# Mutating an antibody Fv against NADH-quinone reductase

The target is a gammaproteobacterial NADH-quinone reductase, or possibly one domain of it. The binding site is a helical stretch rich in acidic side chains, together with neighbouring loops.

Target sequence: MNLQIISLEGQTYLVNTIDENGVHPLEDRNKRPMQFHCLEEIKDYLNPRAYDEVWLEQRTPYEEMCGLGDDTGPLRVQLHWS

Starting Fv: VH: QVQLQESGPGLVKPSETLSLTCTVSGFSVSDYSKHWVRQAPGKGLEWLGVIYYSGSTYYNTPFTSRLTISVDTSKNQFSLKLSSVTAADTAVYYCARMIGGEFDHWGQGTLVTVSS VL: EIVLTQSPDFQSVTPKEKVTITCRASQSVGNRLHWYQQKPDQSPKLLIKHVSELDSGIPSRFSGSGSGTDFTLTINSLEAEDAATYYCQQGSPSPATFGQGTKLEIK

A model of the two together, with the target as the first chain:
């Protein structure tokens, strides 16, 4: 199981888990995507021993709004939490 | 070896500011979230707040107006200031680091007494 | 805020006996529940992380179980050095909270 961390503007982060069945958002008790304000908060929330790969992706407001398949480029970095 | 050690005055007068420093060795203050926890004599553990690498903080609700946590990365230290103290703030103060939601290492603790 | 309630507050126990301490959370914490031992005049010591994972160097007589809101710390065959106060804790996302503690004494 891999972890995908999505960095949004305003120091907001979302987290997805990725397995053979697809991409699954981490959700709060109200079924809304959990929001985190820094990487350490995510690292403290998750069991660090439970994930194979952890990836950080930077998303821009333009890429989110455009909808035309803009090239997101190499804004994707693997994190090593051990 | 990972170590955390609290230091600061053991006696503070009411209405003054309690100030403590946690000196860290065996890891960088930049790599872990950094926490303060206190324990009043004969009582349970009370979480005070956290500071992250970014400088962002989260304070327990009763302390939001009085508590300041800061970090000095060049000295590998982080600090606590609690203003306007009363006798109710008499406690052993611990610094600790968190990973995965658990506090894996704690300081030895330092007793701070608030008394006239 | 997530309130953790331990039971019992105090227990006097005989060496070699099995001891069970419970922790109930006011809302689900999944498996993000940890246990600490604190002896008099000492800082807390991590025993068990994520419900059931023993921390390094912790004797195998300690075990943990549970999920969601109901959790248990078990000491399989109590030893004299196990006289201490035990706390459950959750803490991510902030704020961290602790149970009120369970004090164990040896008869």
């Amino acid at each position: 199981m891999n972890l995908q961390i999505i960095s949004l503007e305003g120091q907001t982060y979302l987290v997805n888990t990725i397995d053979e069945n697809g991409v699954h958002p981490l959700e709060d008790r109200n079924k809304r995507p959990m929001q985190f304000h820094c990487l350490e908060e995510i690292k403290d929330y998750l069991n660090p021993r439970a994930y194979d790969e952890v990836w950080l992706e930077q998303r821009t407001p333009y890429e989110e709004m455009c909808g035309l398949g803009d090239d997101t480029g190499p804004l994707r970095v693997q994190l090593h939490w051990s | 070896q990972v170590q955390l050690q609290e230091s600061g005055p053991g006696l503070v007068k009411p209405s003054e500011t309690l100030s403590l420093t946690c000196t860290v060795s065996g890891f960088s203050v930049s790599d872990y979230s950094k926490h303060w926890v206190r324990q009043a004599p004969g009582k349970g553990l009370e979480w005070l707040g956290v500071i992250y690498y970014s400088g962002s903080t989260y304070y327990n609700t009763p302390f939001t107006s009085r508590l300041t946590i800061s970090v000095d990365t060049s000295k590998n230290q982080f600090s606590l200031k609690l203003s306007s103290v009363t006798a109710a703030d008499t406690a052993v103060y611990y610094c600790a680091r968190m990973i995965g939601g658990e506090f894996d290492h704690w300081g030895q603790g330092t007793l701070v007494t608030v008394s006239s | 805020e997530i309130v953790l309630t331990q039971s019992p507050d105090f227990q006097s126990v005989t060496p070699k006996e099995k001891v069970t301490i419970t922790c109930r959370a006011s809302q689900s914490v999944g498996n993000r529940l940890h246990w600490y031992q604190q002896k008099p005049d000492q800082s807390p010591k991590l025993l068990i992380k994520h419900v059931s994972e023993l921390d390094s160097g912790i004797p195998s007589r300690f075990s943990g179980s549970g999920s969601g809101t109901d959790f248990t710390l078990t000491i399989n065959s109590l030893e004299a050095e196990d006289a201490a106060t035990y706390y459950c804790q959750q803490g991510s996302p902030s704020p961290a909270t602790f149970g009120q503690g369970t004090k164990l004494e040896i008869k």

All structures and changes in binding described here are computed, not measured. Antibody residues carry the prefix HC (heavy chain) or LC (light chain), and unprefixed residues belong to the target. Numbering runs sequentially along each chain.

In the starting design, the heavy-chain loops meet E40, E41, K43 and D44 on the helix, while the light chain gathers around Y45, N47 and R49. Each variant is built from and compared with the best design so far, called the reference, beginning with this one.

## 1. HC S56→Y

HC S56, in CDR-H2, has no lasting contact with the target. Following its mutation to tyrosine, the target is predicted to be bound better than by the reference. The new ring rests against H37, plausibly extending the interface where serine offers little surface. This variant becomes the reference.

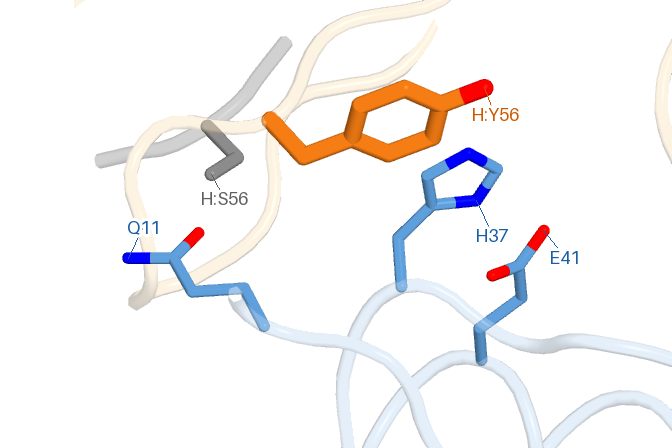
HC S56→Y is shown with the old side chain in gray, the new one in orange, and target Q11, H37 and E41 in blue. Here and below, any dashes link polar atoms that lie close in one sampled model; the text counts only contacts that most of the models share.

## 2. HC M98→R

HC M98, in CDR-H3, lies against D44. In the arginine variant, the modelled bond with the target is weaker than in the reference. Arginine also touches D44 but forms no salt bridge, and LC S92 loses its packing against Y45. In these surroundings, the charge may be partly buried without compensation. Methionine stays.

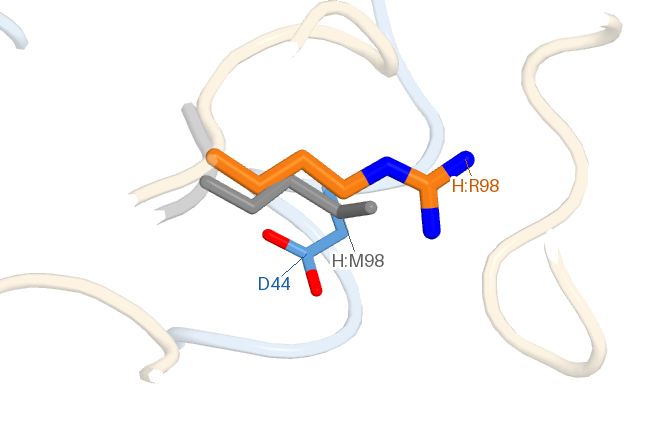
HC M98→R is shown beside target D44.

## 3. HC S30→A and LC H50→V

HC S30, in CDR-H1, only grazes E40, whereas LC H50, in CDR-L2, packs against N47 and hydrogen-bonds to R49. The model suggests that these mutations leave affinity lower than before.

Alanine still grazes E40, but valine makes no stable contact. Also lost are the contacts of HC I99 with K43, LC K49 with R49, and LC E53 with N47. The light-chain mutation is the likelier cause, although it is not isolated. Neither is kept.

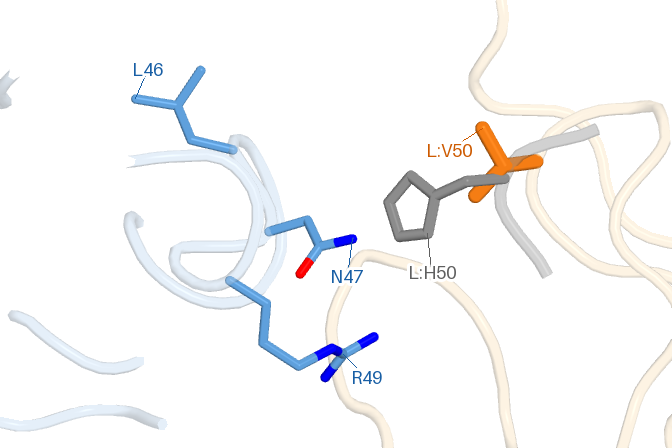
LC H50→V is shown with target L46, N47 and R49.

## 4. LC S92→R

LC S92, in CDR-L3, sits against D44 and Y45. With arginine here, the target is expected to be bound far worse than by the reference. Arginine keeps both contacts and adds a salt bridge to E41, but LC P93 comes away from Y45. The salt bridge may not repay the cost of fitting a long, charged chain beside the helix. Serine stays.

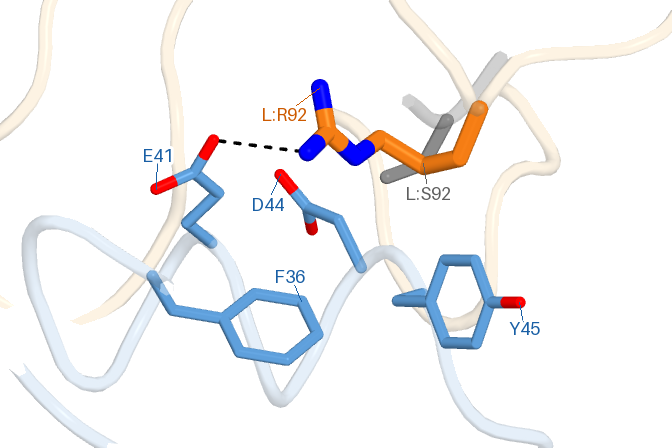
LC S92→R is shown with target F36, E41, D44 and Y45.

## 5. HC Y56→T

HC Y56 rests against H37. In the threonine variant, predicted binding is about as strong as in the reference. Threonine holds no steady contact and HC Y52 leaves E41, while HC D31 gains a backbone hydrogen bond to K43. These shifts may offset one another, so the H37 contact appears replaceable. The reference keeps tyrosine.

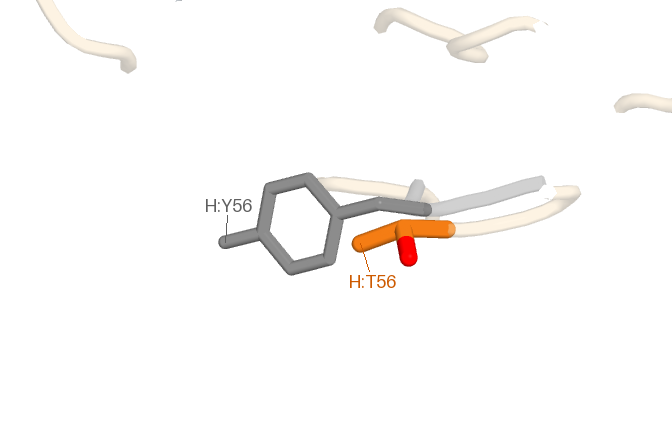
HC Y56→T is shown with the old binder laid onto the new pose and no target residue near enough to draw.

## 6. HC D31→G

HC D31, in CDR-H1, only brushes E40. The model suggests that glycine leaves affinity about where it was. Glycine is just as marginal a neighbour of E40, which implies that the aspartate side chain contributes little. The reference is unchanged.

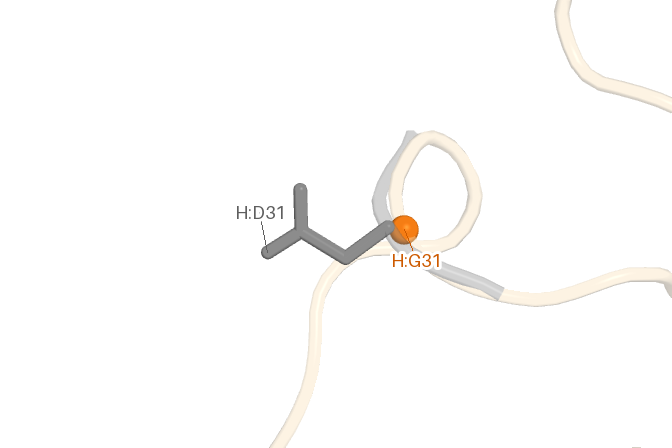
HC D31→G is shown with no target residue close enough to draw.

## 7. HC M98→G and HC E102→R

In CDR-H3, HC M98 touches D44 and HC E102 forms a salt bridge with R49. Following both mutations, the target is predicted to be bound far worse than by the reference. The complex cannot be modelled reliably, so its contacts are unknown. Lost packing, a more flexible loop or repulsion from R49 could each contribute. Both mutations are dropped.

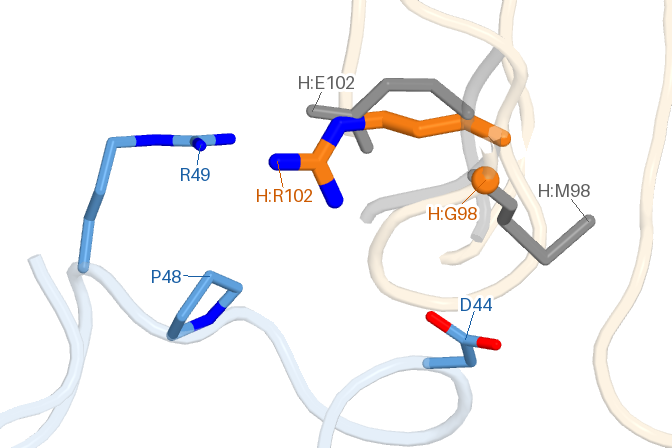
HC M98→G and HC E102→R are laid onto the earlier design's pose, with target D44, P48 and R49.

## 8. HC S33→G

HC S33, in CDR-H1, hydrogen-bonds to D44 and, through its backbone, to E40. In the glycine variant, the computed bond with the target is stronger than in the reference.

Glycine itself hardly reaches either residue, but HC D31 gains a backbone hydrogen bond to K43, and HC Y32 packs against K43 and bonds to the backbone of S82. Meanwhile, R49 loses both its salt bridge with HC E102 and its contact with the like-charged LC K49. Removing the side chain may let the loop settle more favourably on the helix. This variant becomes the reference.

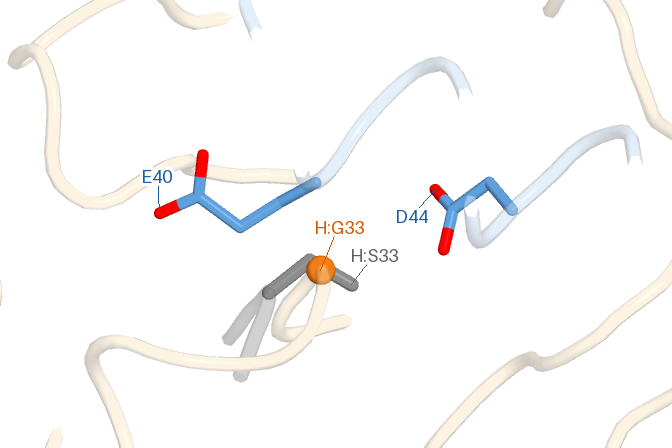
HC S33→G is shown with target E40 and D44.

## 9. HC I99→H

HC I99, in CDR-H3, nestles among K43, N47 and P48. The model suggests that histidine leaves affinity far lower than before.

Histidine touches K43 and P48 but misses N47. Hydrogen bonds from HC G100 and LC S92 to D44, and from HC Y32 to S82, disappear. The light chain gains contacts with N47, but LC K49 again approaches R49. A flat, polar ring probably fits here less well than a branched hydrocarbon. Isoleucine stays.

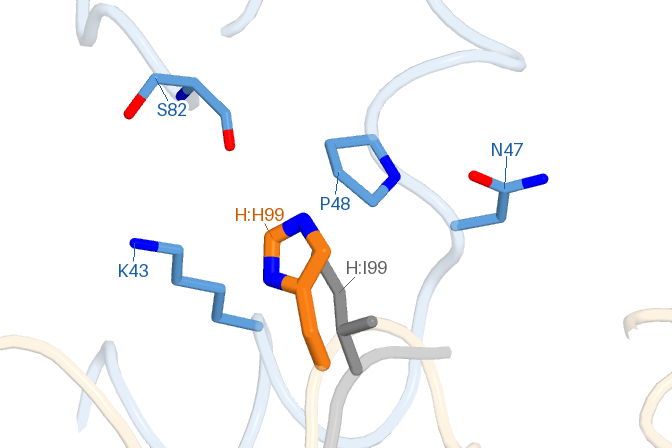
HC I99→H is shown with target K43, N47, P48 and S82.

## 10. LC R32→V

LC R32, in CDR-L1, lies against Y45 and hydrogen-bonds to its backbone. Following mutation to valine, the target is expected to be bound far worse than by the reference. Valine makes no lasting contact, and LC P93 loses M34 and Y45. Arginine's reach and hydrogen bonding seem to hold this part of the light chain in place, and it is retained.

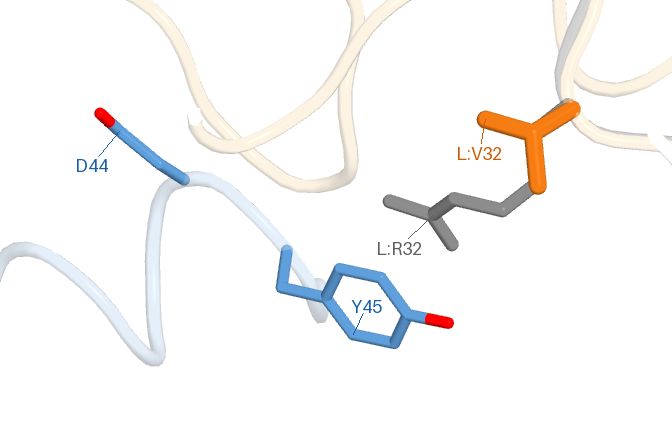
LC R32→V is shown with target D44 and Y45.

## 11. HC I99→Q and LC S92→R

HC I99 contacts K43, N47 and P48, while LC S92 now touches Y45 and hydrogen-bonds to the backbones of D44 and Y45. In the double variant, predicted binding is far weaker than in the reference.

Glutamine keeps only P48, and arginine only the packing against Y45. Among other shifts, HC G100 gains a backbone bond to L46, HC Y32 loses S82, and LC K49 nears R49. Variants 4 and 9 suggest that both mutations could be costly, but their shares cannot be separated. Neither is kept.

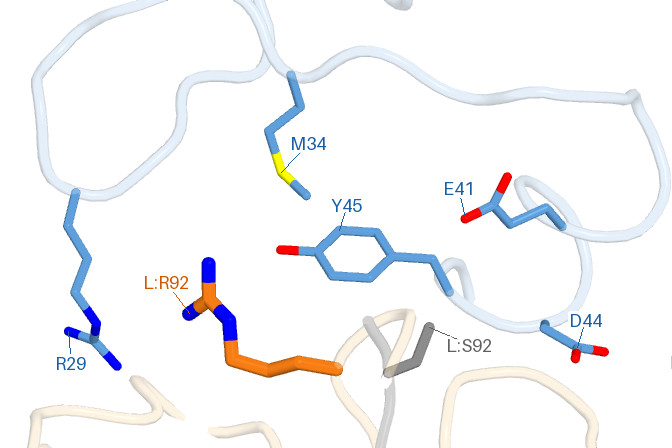
LC S92→R is shown with target R29, M34, E41, D44 and Y45.

## 12. LC S92→Y

Here tyrosine replaces the same serine, which bonds to the backbones of D44 and Y45. The model suggests that this leaves affinity roughly where it was. The ring spreads across M34, F36, E41, D44 and Y45, and its hydroxyl bonds to E41. However, LC P93 loses M34 and Y45, and HC G100 loses its backbone bond to D44. A large residue can evidently fit, but seems only to trade one set of contacts for another. Serine stays.

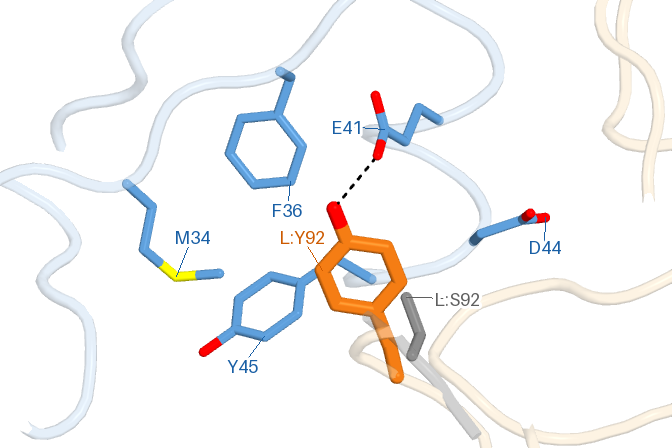
LC S92→Y is shown with target M34, F36, E41, D44 and Y45.

## 13. LC R32→Y and LC S92→G

Both original residues touch Y45 and bond to its backbone, and LC S92 also bonds to that of D44. Following the two mutations, the target is predicted to be bound far worse than by the reference.

Tyrosine reproduces arginine's contacts, whereas glycine scarcely meets Y45, and HC Y32 loses its bond to S82. The missing serine bonds or the lost positive charge might matter, but the contacts do not settle the cause. Both mutations are discarded.

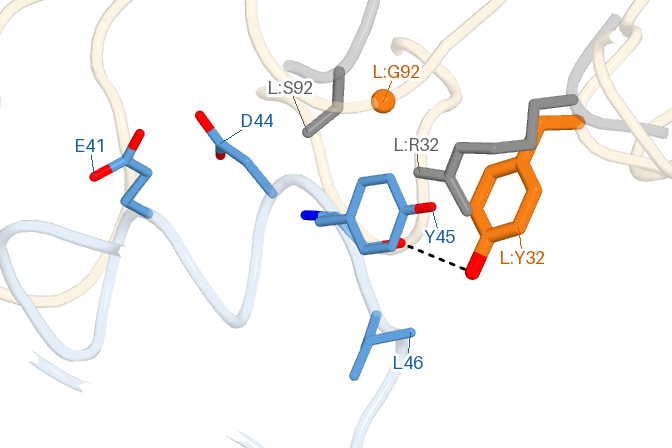
LC R32→Y and LC S92→G are shown with target E41, D44, Y45 and L46.

## 14. HC Y53→S and HC M98→R

HC Y53, in CDR-H2, bonds to E40 through its backbone, and HC M98 rests against D44. In this variant, the modelled bond with the target is stronger than in the reference.

Serine keeps the backbone bond and adds a side-chain hydrogen bond to E40, which also gains a salt bridge with HC K34. Arginine packs against D44, while LC S92 loses its hold on D44 and Y45. Since HC M98→R alone is unfavourable in variant 2, better pairing of E40 is a plausible explanation. The background now includes HC G33, however, so neither mutation can be credited alone. Both enter the reference.

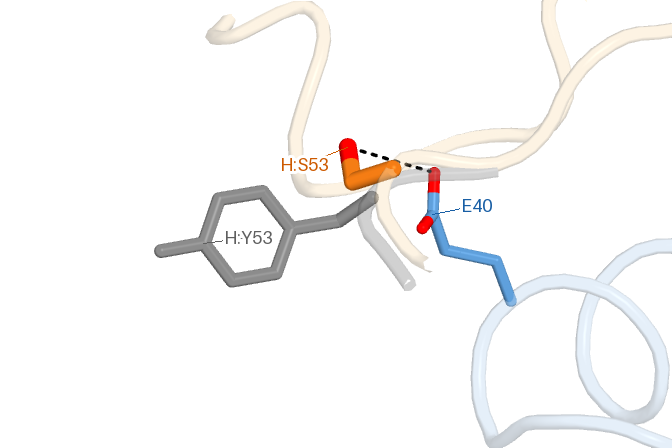
HC Y53→S is shown beside target E40.

## 15. HC Y52→R

HC Y52, in CDR-H2, covers C38, E40, E41 and D44 and hydrogen-bonds to D44. The model suggests that arginine leaves affinity far lower than before. No trustworthy pose emerges, but the result suggests that complementary charge cannot replace the ring's fit on this acidic patch. Tyrosine stays.

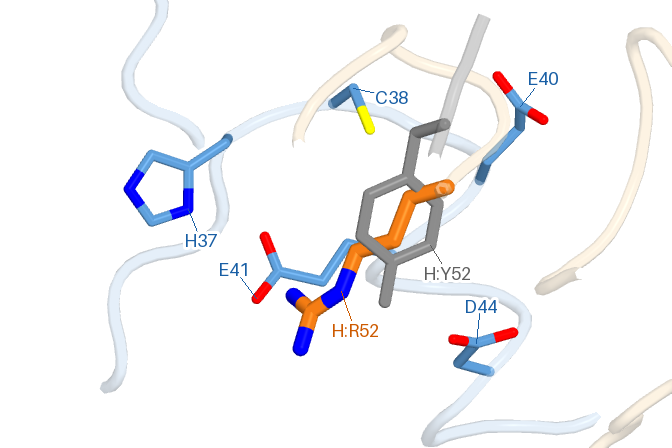
HC Y52→R is laid onto the earlier design's pose, with target H37, C38, E40, E41 and D44.

## The resulting design and the target's preferences

The best design overall is variant 14, which carries HC S33→G, HC Y53→S, HC S56→Y and HC M98→R. It is predicted to bind far better than the starting Fv, and its interface is modelled with confidence.

Final Fv: VH: QVQLQESGPGLVKPSETLSLTCTVSGFSVSDYGKHWVRQAPGKGLEWLGVIYSSGYTYYNTPFTSRLTISVDTSKNQFSLKLSSVTAADTAVYYCARRIGGEFDHWGQGTLVTVSS VL: EIVLTQSPDFQSVTPKEKVTITCRASQSVGNRLHWYQQKPDQSPKLLIKHVSELDSGIPSRFSGSGSGTDFTLTINSLEAEDAATYYCQQGSPSPATFGQGTKLEIK

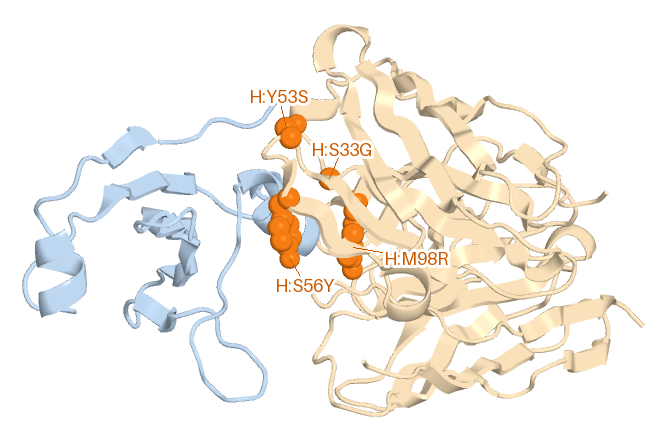
The final complex is shown with the target in pale blue, the binder in pale orange, and side chains that differ from the start as orange spheres.

The predictions favour three anchors: an aromatic ring at HC 52 across the acidic face of the helix, a branched hydrophobic residue at HC 99 against K43, N47 and P48, and a long hydrogen-bond donor at LC 32 against Y45. Around these, they favour glycine at HC 33 and, as a pair, serine at HC 53 beside E40 with arginine at HC 98 beside D44. The backbones of HC G100 and HC G101 add hydrogen bonds to the helix.

The models allow more freedom at the edges, accepting tyrosine or threonine at HC 56, aspartate or glycine at HC 31, and serine or tyrosine at LC 92. They disfavour valine at LC 32, the polar replacements tried at HC 99 and, less certainly, valine at LC 50. They also caution against adding positive charge merely because the site is acidic, since arginine at HC 52 or LC 92 sharply lowers predicted affinity.